The starting design was a 90-residue minibinder that laid two helices along a helical face of its target, subunit IIA of a PTS lactose/cellobiose transporter from Bacillota.

Target sequence: MEGIELIAFDIISNVGMAKSLAVEALRDVREGKYDEAEKKMNEASECLVKGHHAHTSLIQKEAAGEKVEFSLIIMHAEDQMMAAETIKSLIEEMIEMFKQLNDK

Starting binder sequence: GSDEAKELLDRIDSLAVLMKEVYKRFERVNILFLSFLSRASSSSDSDAKEEAKELFKFFFARQQQYLEILKDLAETMKEIVEKLEEMDDD

Folding the sequences together gives this model.
């Protein structure tokens, strides 16, 4: 079913972008570019919201009576969504600690 | 001072727990890819094999990105620890 796989790819692409933006923000902080980092972290959050919206559409299909077949790509998409949340949280903590250490 | 450094050390322990979770998920994805590859290699359907090849390329690129993220996180953690050690000398 094309819709299920497209949803999984949509999740993976959005949370992949979120991870990339968060890492770029971390690199910006290490270079003292805090305003640029904050903007990228906000964009990462928006990408995570898009990933969650795509995931919600999968749940809605199942609730509407559509048979959502289990597949490795769906399991991977859900794992990547959780991984992106964890990575973003970790980077947020690193950014705050880095700011505190350089703000002596 | 010293109290600030202790608080930061506690936060570093929390970061280490999160880093461990990220590494475990990276390892889990590798296991999933091996399972996917094994199933695709046993298929006789040429369309299924071609789709599996495209999925593999997509996931491999994502795993390469993941490795770069892990590298950046580790380098940042090293910098944080080094800066904290410099504070502790004061």
């Amino acid at each position: 079913m094309e819709g299920i796989e497209l949803i999984a790819f949509d999740i993976i692409s959005n949370v992949g972008m979120a991870k990339s933006l968060a890492v770029e923000a971390l690199r910006d902080v290490r270079e003292g570019k805090y305003d640029e980092a904050e903007k990228k972290m906000n964009e990462a959050s928006e990408c995570l919201v898009k990933g969650h919206h795509a995931h919600t559409s999968l749940i809605q299909k199942e609730a509407a009576g559509e048979k959502v077949e289990f597949s490795l790509i769906i399991m991977h998409a859900e794992d990547q969504m959780m991984a992106a949340e964890t990575i973003k949280s970790l980077i947020e903590e690193m950014i705050e600690m880095f700011k505190q250490l350089n703000d002596k | 001072g010293s109290d600030e450094a202790k608080e930061l050390l506690d936060r570093i322990d929390s970061l280490a727990v999160l880093m461990k979770e990220v590494y475990k998920r990276f390892e889990r994805v590798n296991i999933l890819f091996l399972s996917f590859l094994s199933r695709a290699s046993s298929s006789s359907d040429s369309d299924a094999k071609e789709e599996a090849k495209e999925l593999f390329k997509f996931f491999f690129a994502r795993q390469q990105q993941y490795l770069e993220i892990l590298k950046d996180l580790a380098e940042t953690m090293k910098e944080i620890v080094e800066k904290l050690e410099e504070m502790d000398d004061d």

Binder L15, M19, L73, M77 and I80 covered a hydrophobic strip around target L90, M94 and M97. Salt bridges flanked it: binder R11 paired with target E93, binder R25 and R28 with target D79, and binder D72, E75 and E79 with target R30. Further along, binder F58 and R62 rested on target I12, and binder F59 on target H76.

All structures and changes in binding described here were predicted by computation, and none was confirmed by measurement.

## Mutant 1: F33E

Binder F33, on the first helix, had no steady contact with the target. With F33E, predicted binding was essentially unchanged relative to the running best, here the starting design. The glutamate found no partner either, and gains and losses elsewhere seemed to cancel, the losses including the bridge from binder R28 to target D79. Phenylalanine was retained.

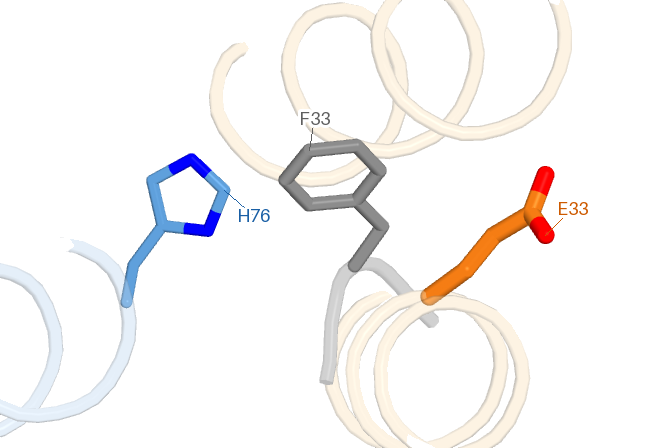
Binder F33E near target H76, with the old side chain in gray, the new one in orange and the target residue in blue. In every panel, a dashed line is a polar contact in that particular model; the text counts only contacts that most of the models share.

## Mutant 2: L15F

Binder L15, on the first helix, sat among target L90, E93, M94 and M97. The L15F variant was predicted to be by far the weaker binder and was dropped. It could not be placed reliably on the target, so any explanation is tentative, but a rigid aromatic ring was probably too bulky for a site that leucine already filled.

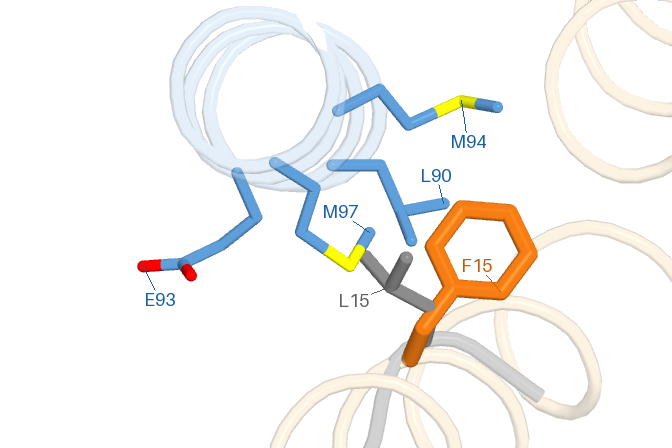
Binder L15F with target L90, E93, M94 and M97.

## Mutant 3: M77V

Binder M77, on the second helix, lay against target M94. M77V was a setback for predicted binding, and methionine stayed. This mutant also lacked a trustworthy pose. Valine is shorter and less comfortable in a helix, so it may have failed to reach the strip or to support the binder's core.

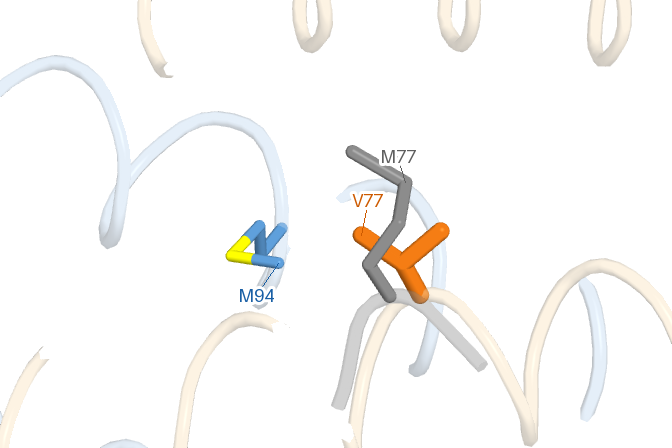
Binder M77V beside target M94.

## Mutant 4: R62D

Binder R62, on the second helix, leaned on target I12 without forming a salt bridge. The R62D variant was expected to bind more avidly and became the running best. The aspartate nestled against target H76 and hydrogen-bonded to it, while binder Q65 gained a hydrogen bond to target K19. A short, acidic hydrogen-bond acceptor probably suited this histidine better than a long cation did.

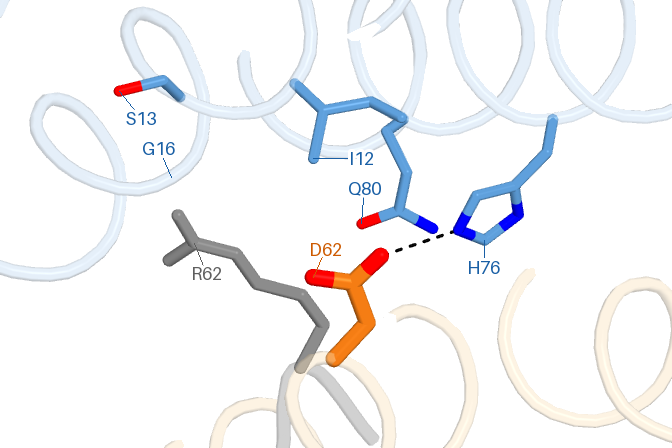
Binder R62D among target I12, S13, G16, H76 and Q80.

## Mutant 5: E79Q

Binder E79, on the second helix, formed a salt bridge with target R30. With E79Q, predicted binding weakened sharply, and the substitution was discarded. The glutamine lay against target F98 without the bridge, and neighboring binder E75 lost its own bridge to R30. Since glutamine is nearly the same shape as glutamate, the missing charge was the likely cause.

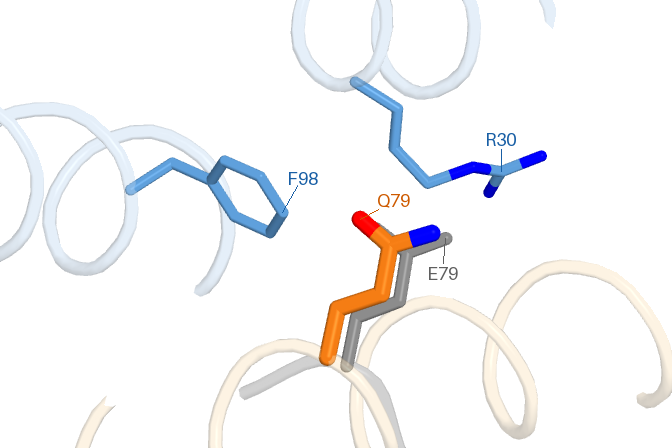
Binder E79Q with target R30 and F98.

## Mutant 6: E79Y

E79Y replaced the same glutamate, the partner of target R30, with an aromatic side chain. This variant was modelled as much the weaker binder and was set aside. The tyrosine rested on target F98 and hydrogen-bonded to target N102, but these contacts apparently could not compensate for the lost ion pair.

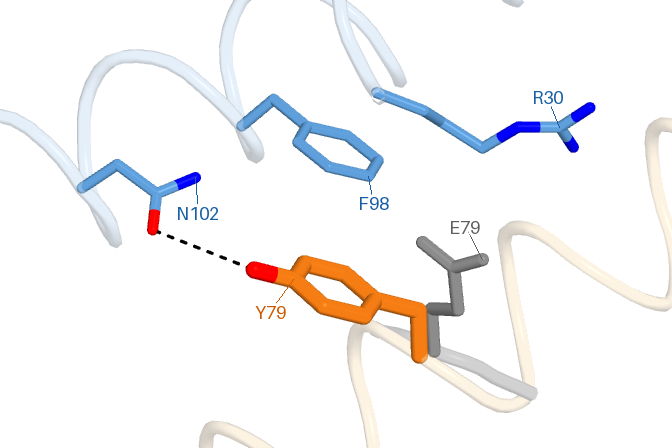
Binder E79Y with target R30, F98 and N102.

## Mutant 7: R28L

Binder R28, on the first helix, lay along target D79 and formed a salt bridge with it. R28L came out as a predicted setback, so arginine stayed. The leucine only grazed D79, and a hydrocarbon presumably made a poor neighbor for a carboxylate. The bridge alone may not explain this, since F33E had lost it at no apparent cost.

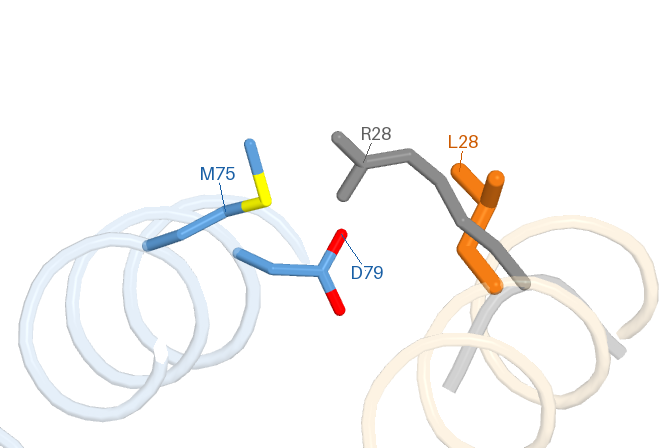
Binder R28L near target M75 and D79.

## Mutant 8: I80L

In the running best, binder I80 on the second helix touched target M94, M97 and F98. The I80L variant was expected to bind about as well and was not adopted. Leucine reached the same residues, suggesting that this part of the strip tolerated different branching at the same size.

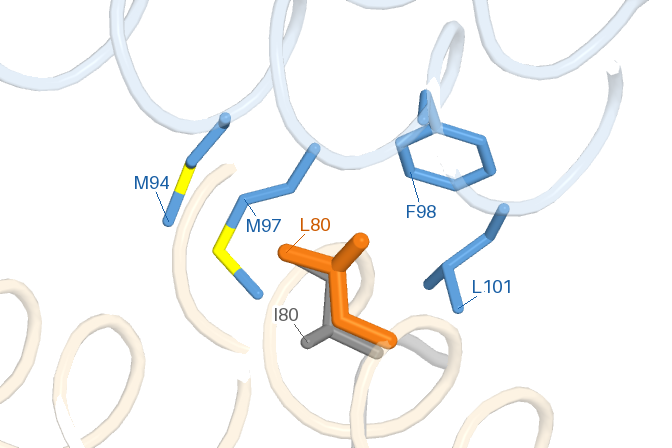
Binder I80L with target M94, M97, F98 and L101.

## Mutant 9: E79R

E79R reversed the charge of the binder glutamate that paired with target R30. Predicted binding weakened, and glutamate was kept. The arginine touched target F98 but brought a positive charge close to R30, and binder E75 again lost its bridge. The missing carboxylate was the likely common fault at this position, although the contacts did not explain why arginine cost less than glutamine or tyrosine.

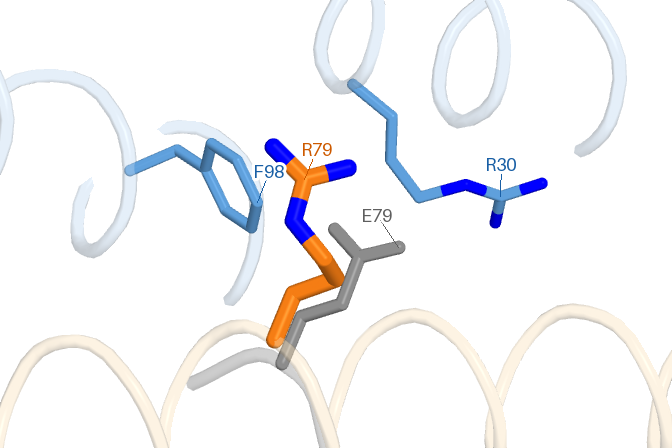
Binder E79R with target R30 and F98.

## Mutant 10: E7K

Binder E7, early in the first helix, only brushed target Q100. The E7K variant was predicted to be neither stronger nor weaker and was not carried forward. Lysine made the same glancing contact and nothing else shifted, so charge seemed to matter little here.

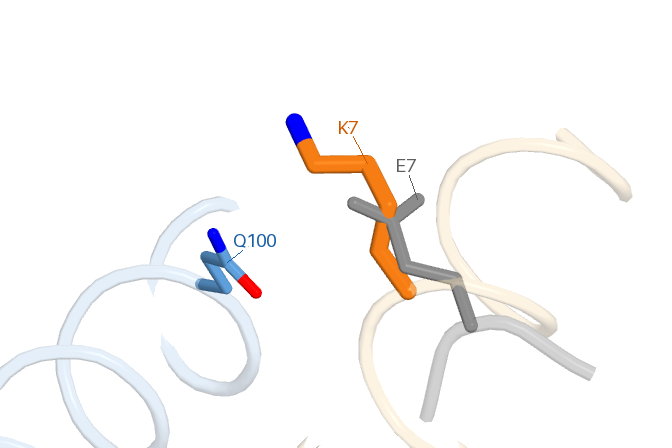
Binder E7K near target Q100.

## Mutant 11: F58L

Binder F58, on the second helix, rested against target F9 in the running best. F58L was a predicted improvement and joined R62D in the new running best. Leucine kept the F9 contact and also reached target I12, while binder V22 picked up target L90. The smaller, more flexible side chain probably settled more easily onto this hydrophobic patch.

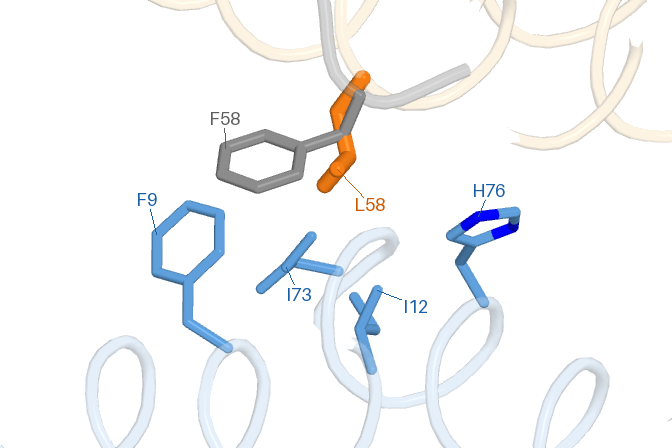
Binder F58L among target F9, I12, I73 and H76.

## Mutant 12: D62H

Binder D62 now hydrogen-bonded to target H76 and lay against both H76 and target Q80. The D62H variant was expected to bind far less avidly, and aspartate stayed. Histidine preserved those local contacts, so they did not explain the drop, though binder V22 and Y66 lost packing elsewhere. Taken with the original arginine, this suggested that the site favored small size, negative charge or both.

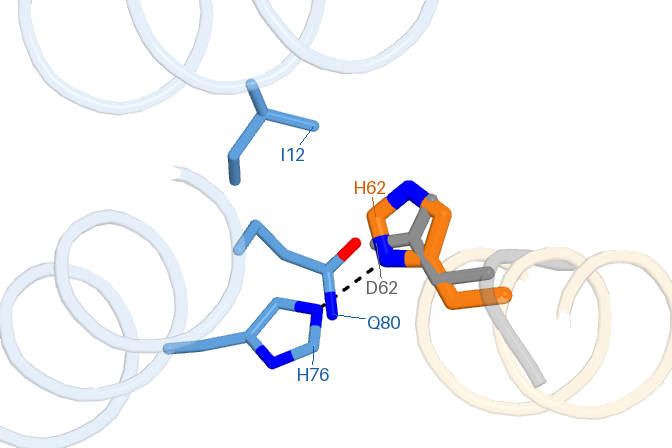
Binder D62H with target I12, H76 and Q80.

## Mutant 13: F33K

Binder F33 still had no steady partner on the target. With F33K, predicted binding improved, and the substitution was added to the running best. The lysine made no steady contact either, but binder L32 gained target L72 and binder Y66 hydrogen-bonded to target Q80, while some contacts earlier in the first helix lapsed. The effect was presumably indirect. Simply removing the ring seemed an insufficient explanation, since glutamate had been neutral, albeit in the starting design.

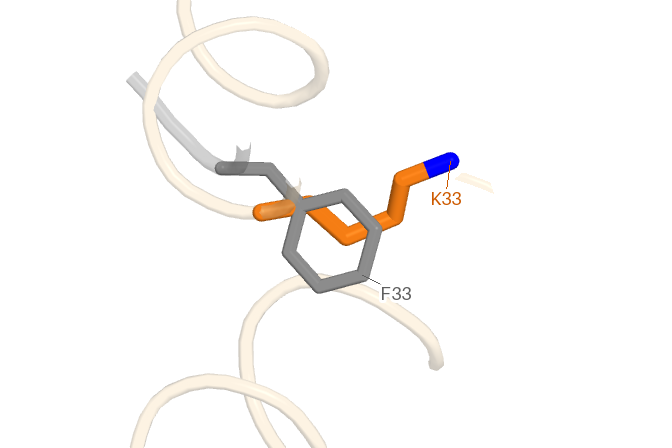
Binder F33K, with the old binder laid onto the new pose and no target residue close enough to be drawn.

## Mutant 14: V29K

Binder V29, on the first helix, made only marginal contact with target H76 and Q80. The V29K variant was computed to be the weaker binder and was dropped. The lysine formed a salt bridge with target D79, but binder R25 lost its own, and binder L15 and V22 lost contact with target M94 and I87, respectively. The new cation probably competed for an aspartate that was already paired.

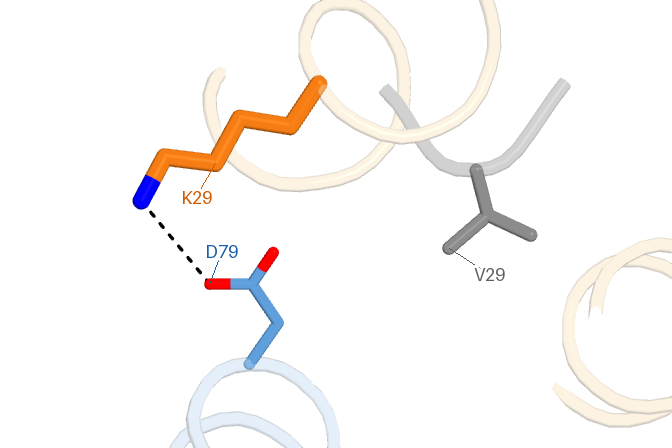
Binder V29K beside target D79.

## Mutant 15: T76V

Binder T76, on the second helix, sat against target L26, R30 and M94. T76V was a setback in predicted affinity, so threonine remained. Valine kept those contacts and added target F98, but the first helix lost its packing on target A83 and I87, along with the bridge from binder R28 to target D79. The hydroxyl may have suited the border between the hydrophobic strip and R30, though no hydrogen bond was seen to support this.

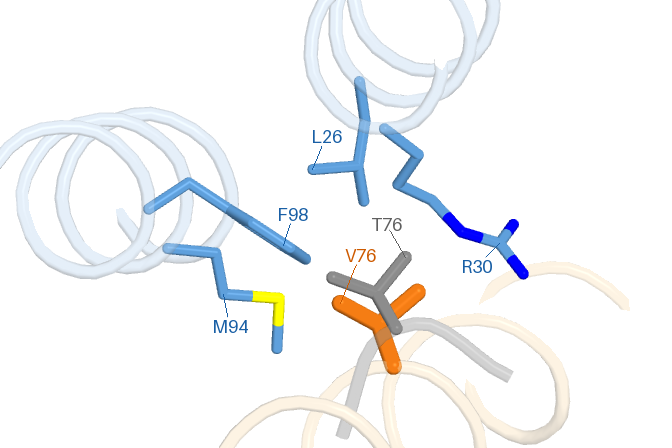
Binder T76V with target L26, R30, M94 and F98.

## Mutant 16: L84N

Binder L84, late in the second helix, just skimmed target L101. The L84N variant was expected to bind less avidly and was not kept. Asparagine sat more fully against L101, yet the first helix lost the same contacts as with T76V. A polar residue with low helix propensity may have unsettled the binder's own packing.

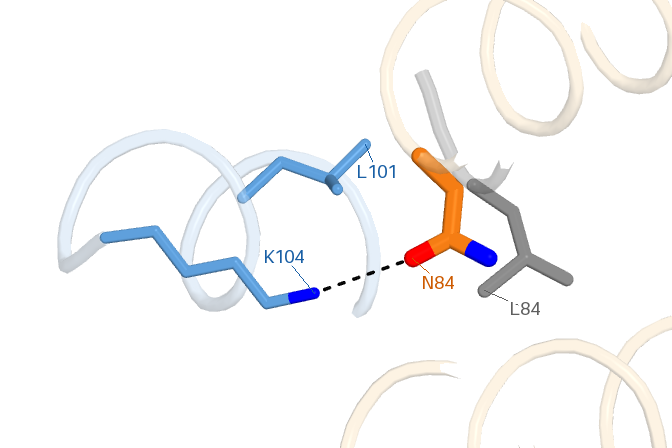
Binder L84N near target L101 and K104.

## The best design

The best design overall was F33K+F58L+R62D, predicted to bind far better than the start, with a confidently modelled interface.

Final binder sequence: GSDEAKELLDRIDSLAVLMKEVYKRFERVNILKLSFLSRASSSSDSDAKEEAKELFKLFFADQQQYLEILKDLAETMKEIVEKLEEMDDD

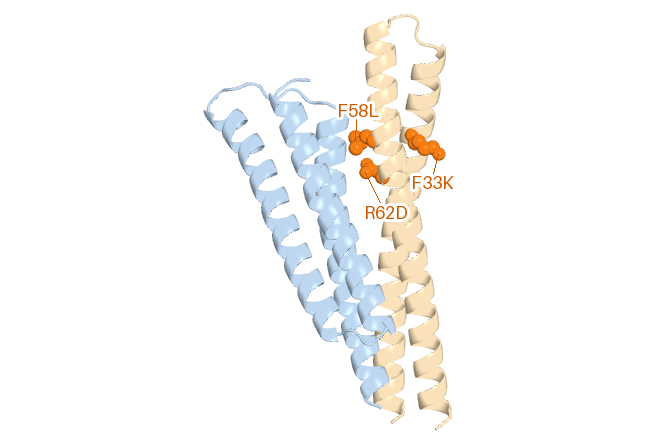
The whole final complex, with the target in pale blue, the binder in pale orange and the side chains that differ from the start as orange spheres.

## What this target wants

The predictions favored aliphatic side chains and methionine over the target's L90, M94 and M97 strip: leucine at binder position 15, methionine at 77, and isoleucine or leucine at 80. Around the strip they favored complementary charges, above all glutamate at binder 79 for target R30, with binder D72 and E75 alongside, and binder R25 and R28 facing target D79. Near target H76 and I12, smaller side chains did better, with aspartate at binder 62 and leucine at 58. Lysine at binder 33 seemed to help indirectly, and threonine at 76 and leucine at 84 were best left alone.

The predictions disfavored a ring at binder 15, valine at 77, larger residues at 62, loss of the charge at 28 or 79, and an extra cation at 29 crowding target D79. A new local contact was no guarantee of better predicted binding when established contacts were lost with it.